User: The target is ribonuclease VapC from Hyphomicrobiales.

Target sequence: MLFIDASVIVAILAEEEDAPSLIDRLEQDGGPYYVSPVVRMEATLSLTRRLAEAAGRGGPATPEMMDTARRLVEQFISDLDCKEAMISGDVGSKALDAARQFGKVMNHPAKLNMGDCFTYACARAYRTRIAYKGDDFTYTDLGWHSH

Starting minibinder: GEAEKARTRRLIRNRQRFLRKLLAIYQNEIEILKAAGGGEIGQIDIRIVGELSERAKVSYNRYIAELRAML

Co-folded model of the target and the binder:
């Protein structure tokens, strides 16, 4: 079981260089896959920024770009048949516990930001590993294996 | 060995299947944008999603060819 972090969704949908490798790792694990409302929001906002940058305008993203990003993210999540991890008060408490243990402000090597803490908390609550890009969760106990 | 070749063939099939899914996602979005008639901004989004679609084709086909060369 894998909780999919927003960084993986964005890397795939924005065609980052590591997208094929991330897809191979998702297929190797085979799911079931989980996302949360926080992941949906983070992935959509991040992809919106990528669309604005690709437009070459230097200005802010438009509502239409966000609508485009939102549809791409939702279609990707639907195609993977992802389950929804709910953000309950318990998940909120676990996110604060994660910030205390692994947070960027604690100078922990994991350097989890707010979104990462919610990803960690959801993975804990639903007893999943975390599918992620980069090092964000490497220094936690829930990272996925590339081997 | 034969086990290694079987893994490689499986990776090729998985990448081909996922490329088709990804291209369908981009194409569906392009169709939505065209139907919406969003003027100048809609055309920018169509161009960008089209560029993502073309980049996916080039990238994934290259990685598939590399895997095929290992067979």
């Amino acid at each position: 079981m894998l909780f999919i972090d927003a960084s993986v969704i964005v890397a795939i949908l924005a065609e980052e260089e590591d997208a094929p490798s991330l897809i191979d790792r998702l297929e190797q694990d085979g799911g079931p896959y989980y996302v949360s409302p926080v992941v949906r929001m983070e992935a959509t906002l991040s992809l919106t920024r990528r669309l604005a940058e690709a437009a070459g305008r230097g200005g802010p993203a438009t509502p239409e770009m966000m609508d485009t990003a939102r549809r791409l993210v939702e279609q990707f999540i639907s195609d993977l048949d992802c389950k929804e991890a709910m953000i309950s008060g318990d998940v909120g408490s676990k996110a604060l516990d994660a910030a205390r243990q692994f947070g960027k402000v604690m100078n922990h090597p994991a350097k989890l930001n707010m979104g990462d803490c919610f990803t960690y908390a959801c993975a804990r609550a639903y007893r999943t590993r975390i599918a992620y890009k980069g090092d964000d969760f490497t220094y936690t106990d829930l990272g996925w294996h590339s081997h | 060995g034969e086990a290694e070749k079987a893994r490689t063939r499986r990776l090729i099939r998985n990448r081909q299947r996922f490329l088709r899914k990804l291209l369908a996602i981009y194409q569906n979005e392009i169709e939505i944008l065209k139907a919406a008639g969003g003027g100048e901004i809609g055309q920018i989004d169509i161009r960008i999603v089209g560029e993502l679609s073309e980049r996916a084709k080039v990238s994934y086909n290259r990685y598939i060819a590399e895997l095929r060369a290992m067979l």

Reply: All structures and binding outcomes here are computational predictions, not assay measurements.

User: The first trial is I25L+E29F, in binder helix 1. Ile25 rests against the target's Gln75, Phe76 and Asp79, while Glu29 touches Leu72, hydrogen-bonds to Thr68 and forms a salt bridge with Arg71. How does this compare with the start?

Reply: It probably underperforms by a wide margin, so the start remains the current lead. No reliable binding pose emerges. Phenylalanine cannot replace glutamate's polar bonds, a plausible cause, though the reshaped side chain at 25 may contribute.

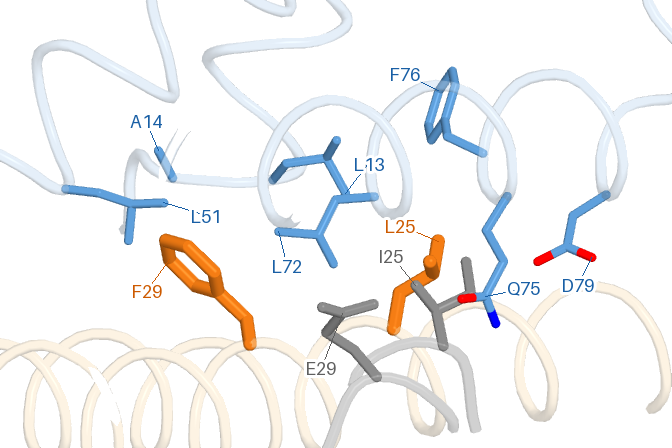
I25L+E29F near target Leu72, Gln75, Phe76 and Asp79, with old side chains gray, new ones orange and target residues blue. Throughout, dashed lines are the polar contacts of just the one model drawn; the text follows the consensus of the predictions, so the two can differ.

User: I'm tempted to drop F18Y+K21Y. Binder Phe18 lies against the target's Ile23 and Phe76, and Lys21 grazes Asp79. Would I miss a better binder?

Reply: No, drop it; predicted binding declines sharply. The binder cannot be placed with confidence, leaving no contacts to show whether the added hydroxyl, the lost positive charge or the extra ring is responsible.

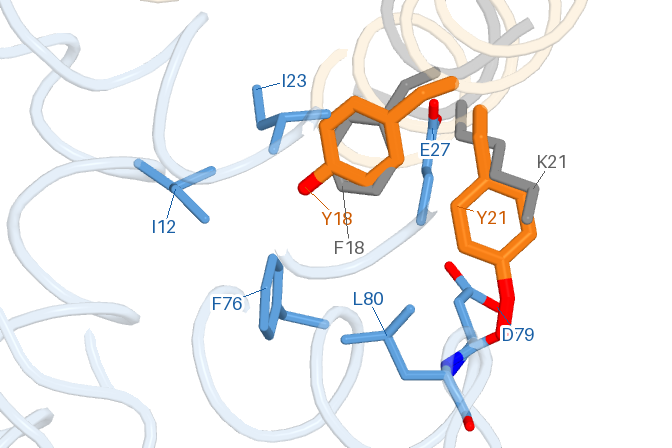
F18Y+K21Y near target Ile23, Phe76 and Asp79.

User: In binder helix 2, Leu52 contacts the target's Ala14 and Glu15, and Ala56 also meets Glu15. Does L52K+A56R affect binding?

Reply: It seems to: predicted binding weakens greatly. The binder docks differently, and neither new residue keeps a stable contact. Positive charges might seem suited to Glu15, but these long side chains may not fit there together.

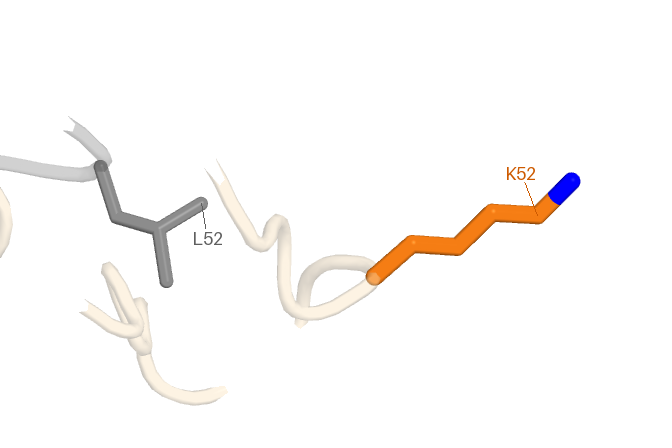
L52K, with the old binder overlaid on the new pose and no target residue near enough to draw.

User: Describe the change in predicted affinity from F18V+L22Q. Binder Phe18 covers the target's Ile23 and Phe76, and Leu22 touches Ile12.

Reply: Predicted affinity falls steeply, and no convincing complex forms. Shrinking one side chain while making its neighbor polar probably leaves this hydrophobic patch poorly covered.

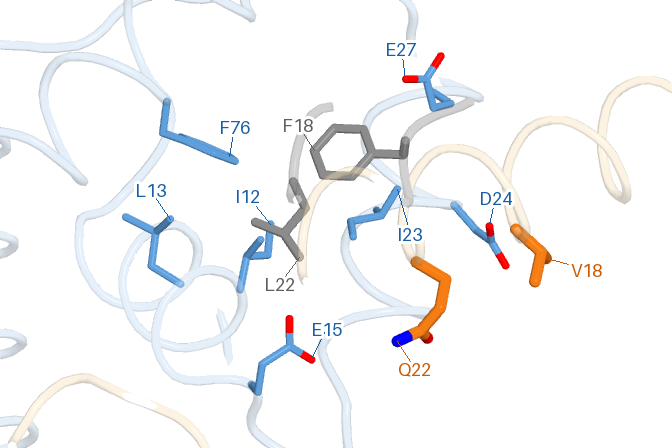
F18V+L22Q overlaid on the earlier pose, near target Ile12, Ile23 and Phe76.

User: Binder Arg47 only brushes the target's Ala54 and Ala55, while Leu52 sits against Ala14 and Glu15. With R47L+L52V, does the binder become less sticky?

Reply: Yes, it is predicted to be far less sticky, with no dependable pose. Valine favors helices less than leucine does, and losing arginine changes the surface charge, but the modest original contacts don't explain so large a loss.

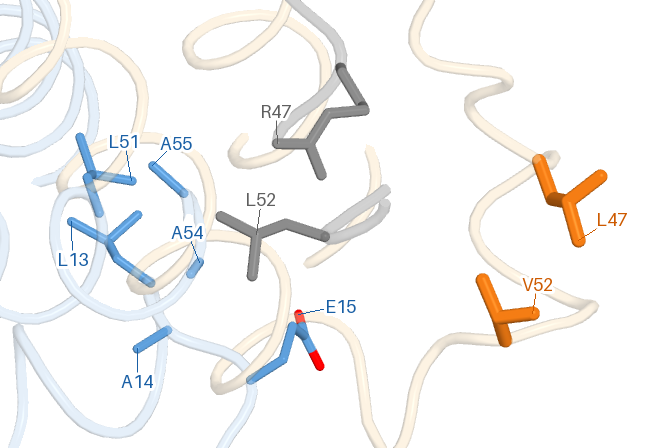
R47L+L52V overlaid on the earlier pose, near target Ala14, Glu15, Ala54 and Ala55.

User: Judge F18Y+Y26A. Binder Phe18 meets the target's Ile23 and Phe76; Tyr26 leans on Leu72 and hydrogen-bonds to Glu15 and the Leu13 backbone. Does binding drop?

Reply: Yes, predicted binding drops heavily, and the binder's placement becomes uncertain. Alanine offers neither the ring nor the hydroxyl of Tyr26, which likely matters, although this pair doesn't isolate it.

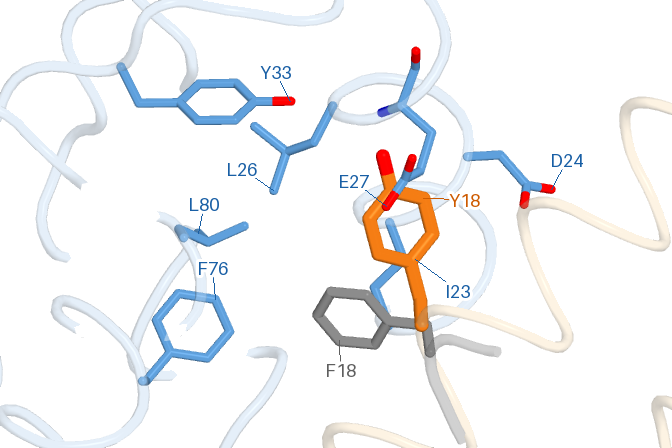
F18Y overlaid on the earlier pose, near target Ile23, Glu27, Phe76 and Leu80.

User: Evaluate E29L+R55Q against the current lead. Binder Glu29 bonds with the target's Thr68 and Arg71; Arg55 hydrogen-bonds to the Ala14 backbone and touches Glu15.

Reply: It probably underperforms badly, again without a trustworthy pose. Both hydrophobic replacements for Glu29 accompany large losses, suggesting that target Arg71 needs an acidic partner, but each comes with a second mutation.

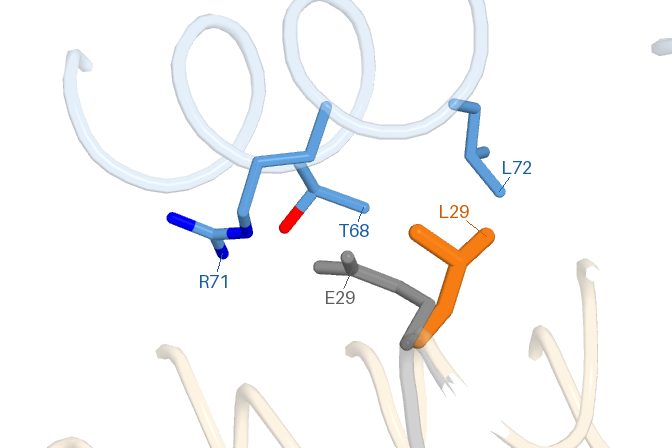
E29L overlaid on the earlier pose, near target Thr68, Arg71 and Leu72.

User: Binder Asn14 scarcely reaches the target's Glu27, and Tyr60 rests on Pro20 and Ile23. Would skipping N14R+Y60W mean missing a better binder?

Reply: No, skip it; predicted binding declines. Arg14 gains a salt bridge to Glu27 and Trp60 keeps tyrosine's partners, but binder Asp45 loses its hydrogen bond to target Thr68. The larger ring may nudge helix 2, though the cause is unclear.

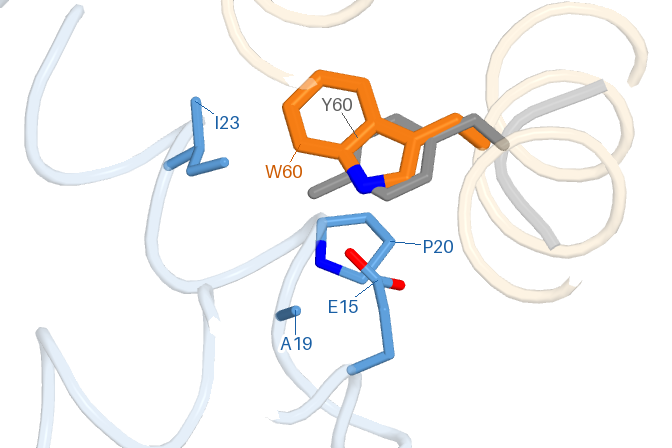
Y60W near target Ala19, Pro20 and Ile23.

User: Tell me whether L11R+D45L affects binding. Binder Leu11 grazes the target's Asp24, while Asp45 touches Met65 and hydrogen-bonds to Thr68.

Reply: It seems to: predicted binding improves greatly, and this becomes the current lead. Arg11 forms a salt bridge with Asp24, and Leu45 nestles among the target's Leu51, Glu64 and Met65. Binder Ile41 also reaches target Arg57, while Ile48 leaves Leu51. Either mutation could help: arginine complements an acidic patch, and leucine replaces a negative charge near Glu64 with hydrophobic packing.

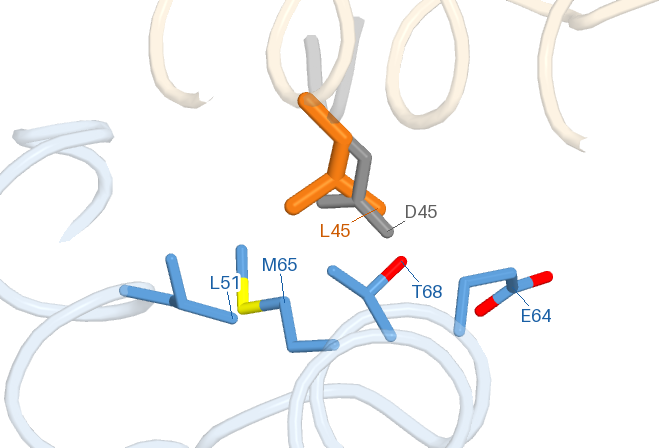
D45L near target Leu51, Glu64, Met65 and Thr68.

User: In that lead, binder Arg15 pairs with the target's Asp24 and hydrogen-bonds to the Pro20 backbone; Ile25 contacts Leu72, Gln75 and Phe76. How does R15V+I25A change predicted affinity?

Reply: Predicted affinity rises, so both mutations join the current lead. Val15 touches Asp24, and Ala25 keeps only Gln75. Binder Arg11 now lies against target Asp24 and Gln28, and Lys21 hydrogen-bonds to the Asp79 backbone, although binder Glu29 loses some packing. Smaller side chains may let helix 1 settle, and Arg11 may make Arg15 redundant.

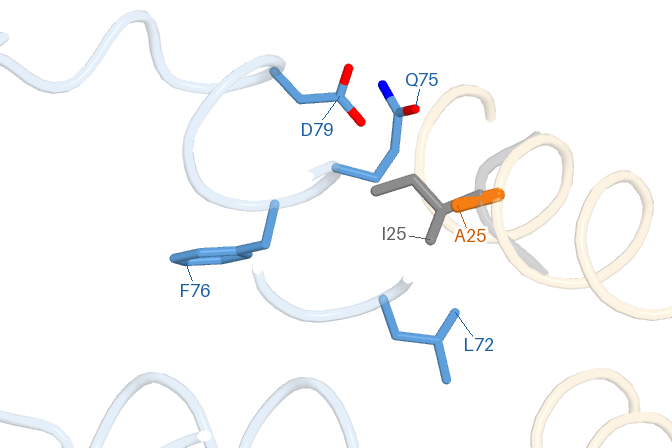
I25A near target Leu72, Gln75, Phe76 and Asp79.

User: Does R47K+Y60G make the binder less sticky? Its Arg47 skims the target's Ala54 and Ala55, and Tyr60 covers Ala19, Pro20 and Ile23.

Reply: No, it is predicted to be about equally sticky, and the lead stays. Lys47 has no lasting contact, Gly60 just brushes Pro20, and binder Tyr26 loses its hydrogen bond to target Glu15. New contacts, including a hydrogen bond from binder Ser59 to Glu15, may compensate.

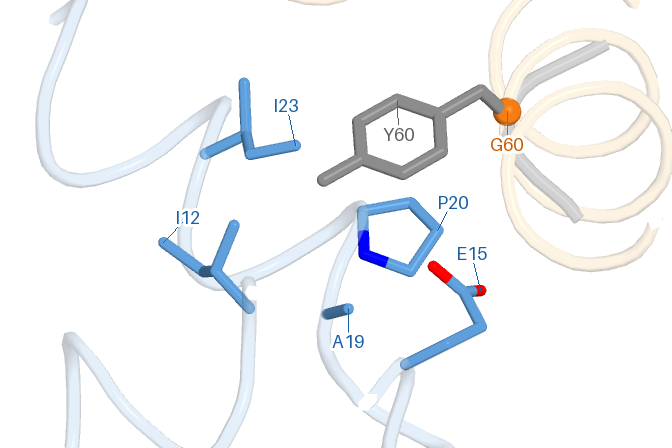
Y60G near target Ala19, Pro20 and Ile23.

User: Judge K21R+R55K. Binder Lys21 and Arg55 hydrogen-bond to the target's backbone at Asp79 and Ala14, respectively. Does binding drop?

Reply: No, predicted binding holds steady, leaving the lead unchanged. Arg21 keeps the Asp79 bond, and Lys55 bonds to the backbone of target Glu15 instead. Either long, positive side chain apparently serves at these positions.

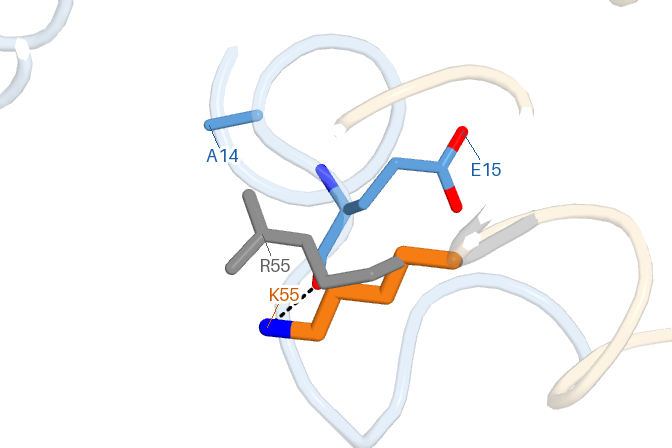
R55K near target Ala14 and Glu15.

User: Evaluate N14R+L52N. Binder Asn14 now rests on the target's Glu27, and Leu52 on Ala14 and Glu15.

Reply: It probably matches the current lead, which stays. Arg14 touches Glu27 without a salt bridge, Asn52 retains only Glu15, and binder Ala56 loses contact with that glutamate. Leucine's packing at 52 seems dispensable in this background.

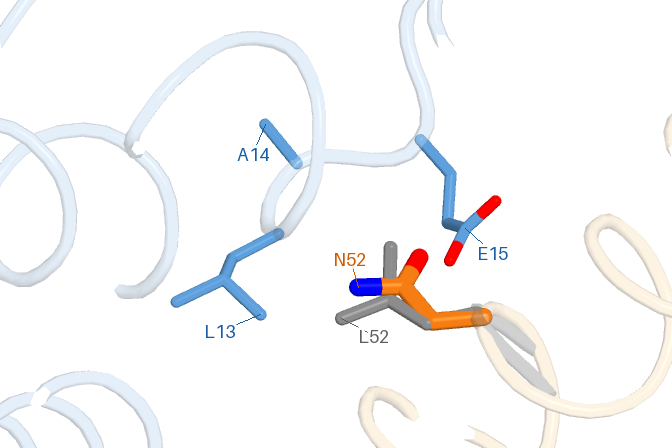
L52N near target Leu13, Ala14 and Glu15.

User: I might leave out Q27E+Y63H. Binder Gln27 has no consistent target contact; Tyr63 lies along the target's Pro20, Ser21 and Asp24, hydrogen-bonding to the last. Would I miss an improvement?

Reply: No, it is expected to bind about the same, so neither mutation is kept. His63 reproduces tyrosine's contacts, likely because it also has a ring that can hydrogen-bond. The binder's new Glu27 stays uninvolved, and its Ser59 gains a hydrogen bond to target Glu15.

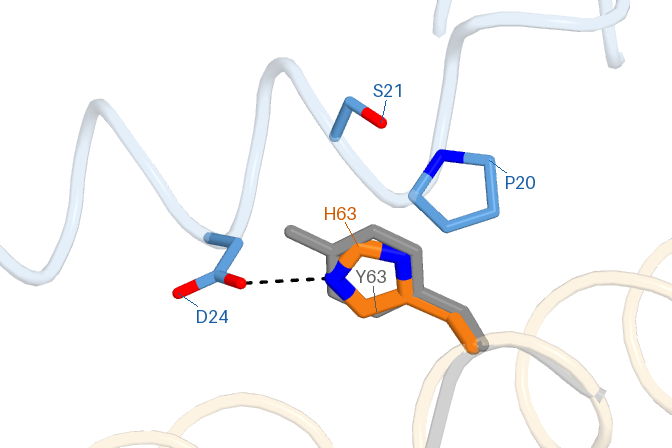
Y63H near target Pro20, Ser21 and Asp24.

User: Does E29D+S59D affect binding? Binder Glu29 engages the target's Thr68 and Arg71, while Ser59 lightly touches Glu15 and Pro20.

Reply: It seems to: predicted binding weakens sharply, and the lead stands. Asp29 keeps its polar bonds, but Asp59 makes no stable contact. Binder Tyr26 loses its bond to target Glu15, and Leu45 parts from target Leu51. The shorter acid may pull the binder out of position, or Glu15 may repel Asp59; this trial cannot separate them.

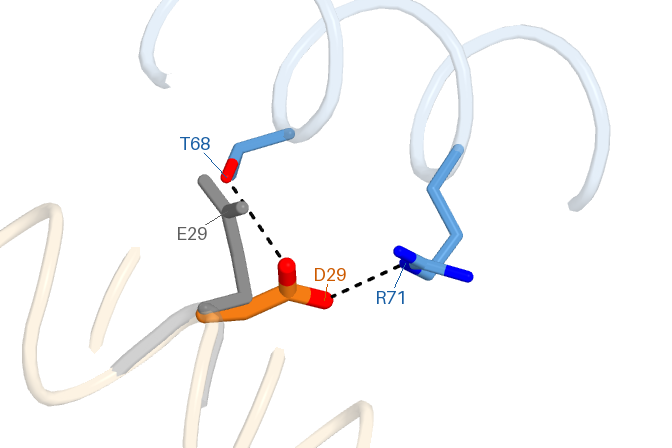
E29D near target Thr68 and Arg71, with the old binder overlaid on the new pose.

User: Describe the predicted affinity change for A25E+L45F. Binder Ala25 touches the target's Gln75, and Leu45 sits among Leu51, Glu64 and Met65.

Reply: Predicted affinity falls, so the pair is set aside. Glu25 contacts Leu72 and Gln75 but approaches the target's negative Asp79, whose backbone bond to binder Lys21 disappears. Phe45 trades Glu64 for target Thr68, and binder Ile41 also loses Glu64. Charge repulsion and crowding are both plausible.

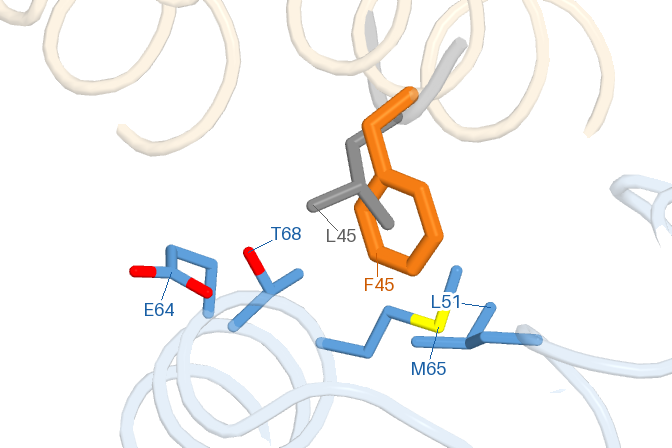
L45F near target Leu51, Glu64, Met65 and Thr68.

User: Is the binder less sticky with F18Y+L22F? Its Phe18 covers the target's Ile12, Ile23 and Phe76, while Leu22 hardly reaches Leu13 and Glu15.

Reply: No, it is modelled as about equally sticky, so the lead remains. Tyr18 touches the target's Ile23 and Leu80 and hydrogen-bonds to Glu27, while Phe22 takes over Ile12, Ile23 and Phe76. Keeping that patch covered may explain why F18Y is tolerated here, though its earlier trials also differ in background and partner mutation.

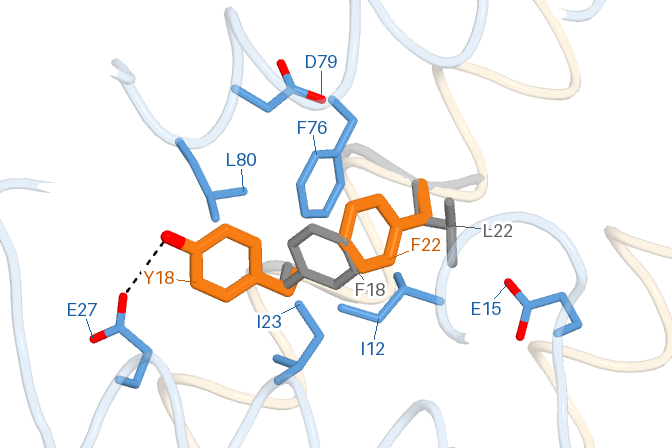
F18Y+L22F near target Ile12, Ile23, Glu27, Phe76 and Leu80.

User: Judge N14K+I32A. Binder Asn14 contacts the target's Glu27, and Ile32 leans on Arg71. Does binding drop?

Reply: No, predicted binding holds level, and the lead is retained. Lys14 still touches Glu27, while Ala32 no longer reaches the target, suggesting that Ile32's packing adds little.

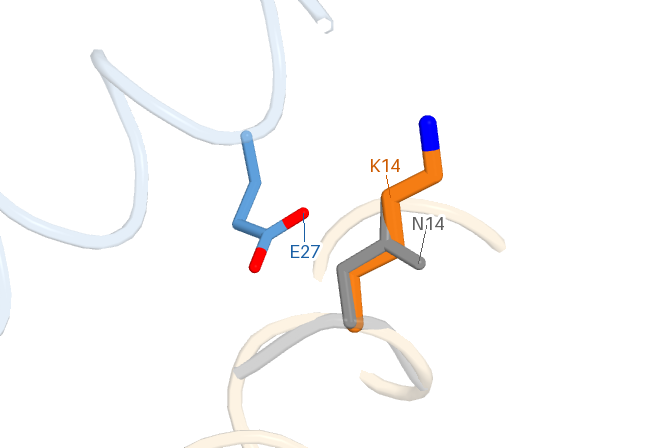
N14K near target Glu27.

User: Evaluate L33A+L52E. Binder Leu33 grazes the target's Thr68 and Arg71, and Leu52 meets Ala14 and Glu15.

Reply: It probably matches the current lead and doesn't replace it. Ala33 loses contact, and Glu52 touches Glu15 despite their like charges. Binder Lys21 and Glu29 lose their hydrogen bonds, but Glu29 gains packing against target Arg71 and Leu72, which may offset the cost.

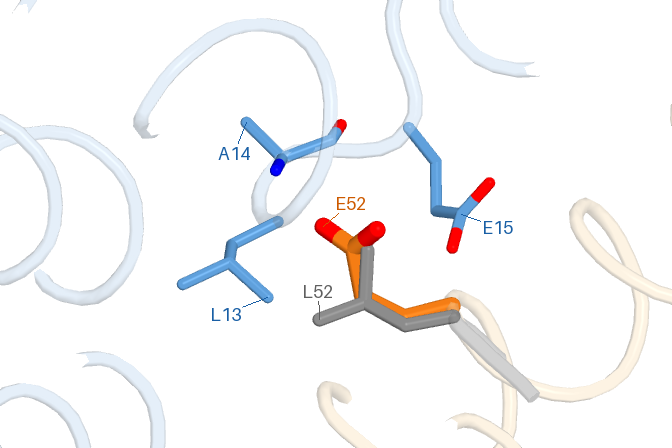
L52E near target Leu13, Ala14 and Glu15.

User: Which design is best overall?

Reply: The one carrying L11R+R15V+I25A+D45L, predicted to bind far better than the start and with a confidently modelled interface.

Its sequence: GEAEKARTRRRIRNVQRFLRKLLAAYQNEIEILKAAGGGEIGQILIRIVGELSERAKVSYNRYIAELRAML

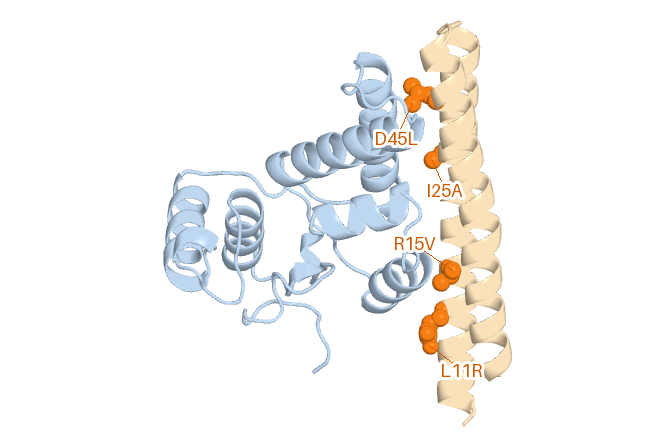
The whole final complex, with the target pale blue, the binder pale orange and side chains differing from the start as orange spheres.

User: What does this target want from a binder?

Reply: Because the mutations come in pairs, single-position preferences are inferences. On binder helix 1, the predictions favor arginine at 11 facing target Asp24, small uncharged residues at 15 and 25, and an aromatic ring at 18 or 22 covering target Ile12, Ile23 and Phe76. They also favor keeping Tyr26 beside target Leu13 and Leu72, and Glu29 paired with target Arg71.

On helix 2, they favor leucine at 45 against target Leu51 and Met65. Lysine or arginine serves at binder position 55, as at 21, and positions 14, 32, 52, 60 and 63 tolerate some change in the best design.

The predictions argue against hydrophobic replacements for Glu29, stripping the rings from 18 or 26, and long positive side chains at 52 and 56 together. They also suggest caution about shortening Glu29, enlarging Leu45, or placing acids at binder positions 25, 45 or 59, close to the target's own negative charges.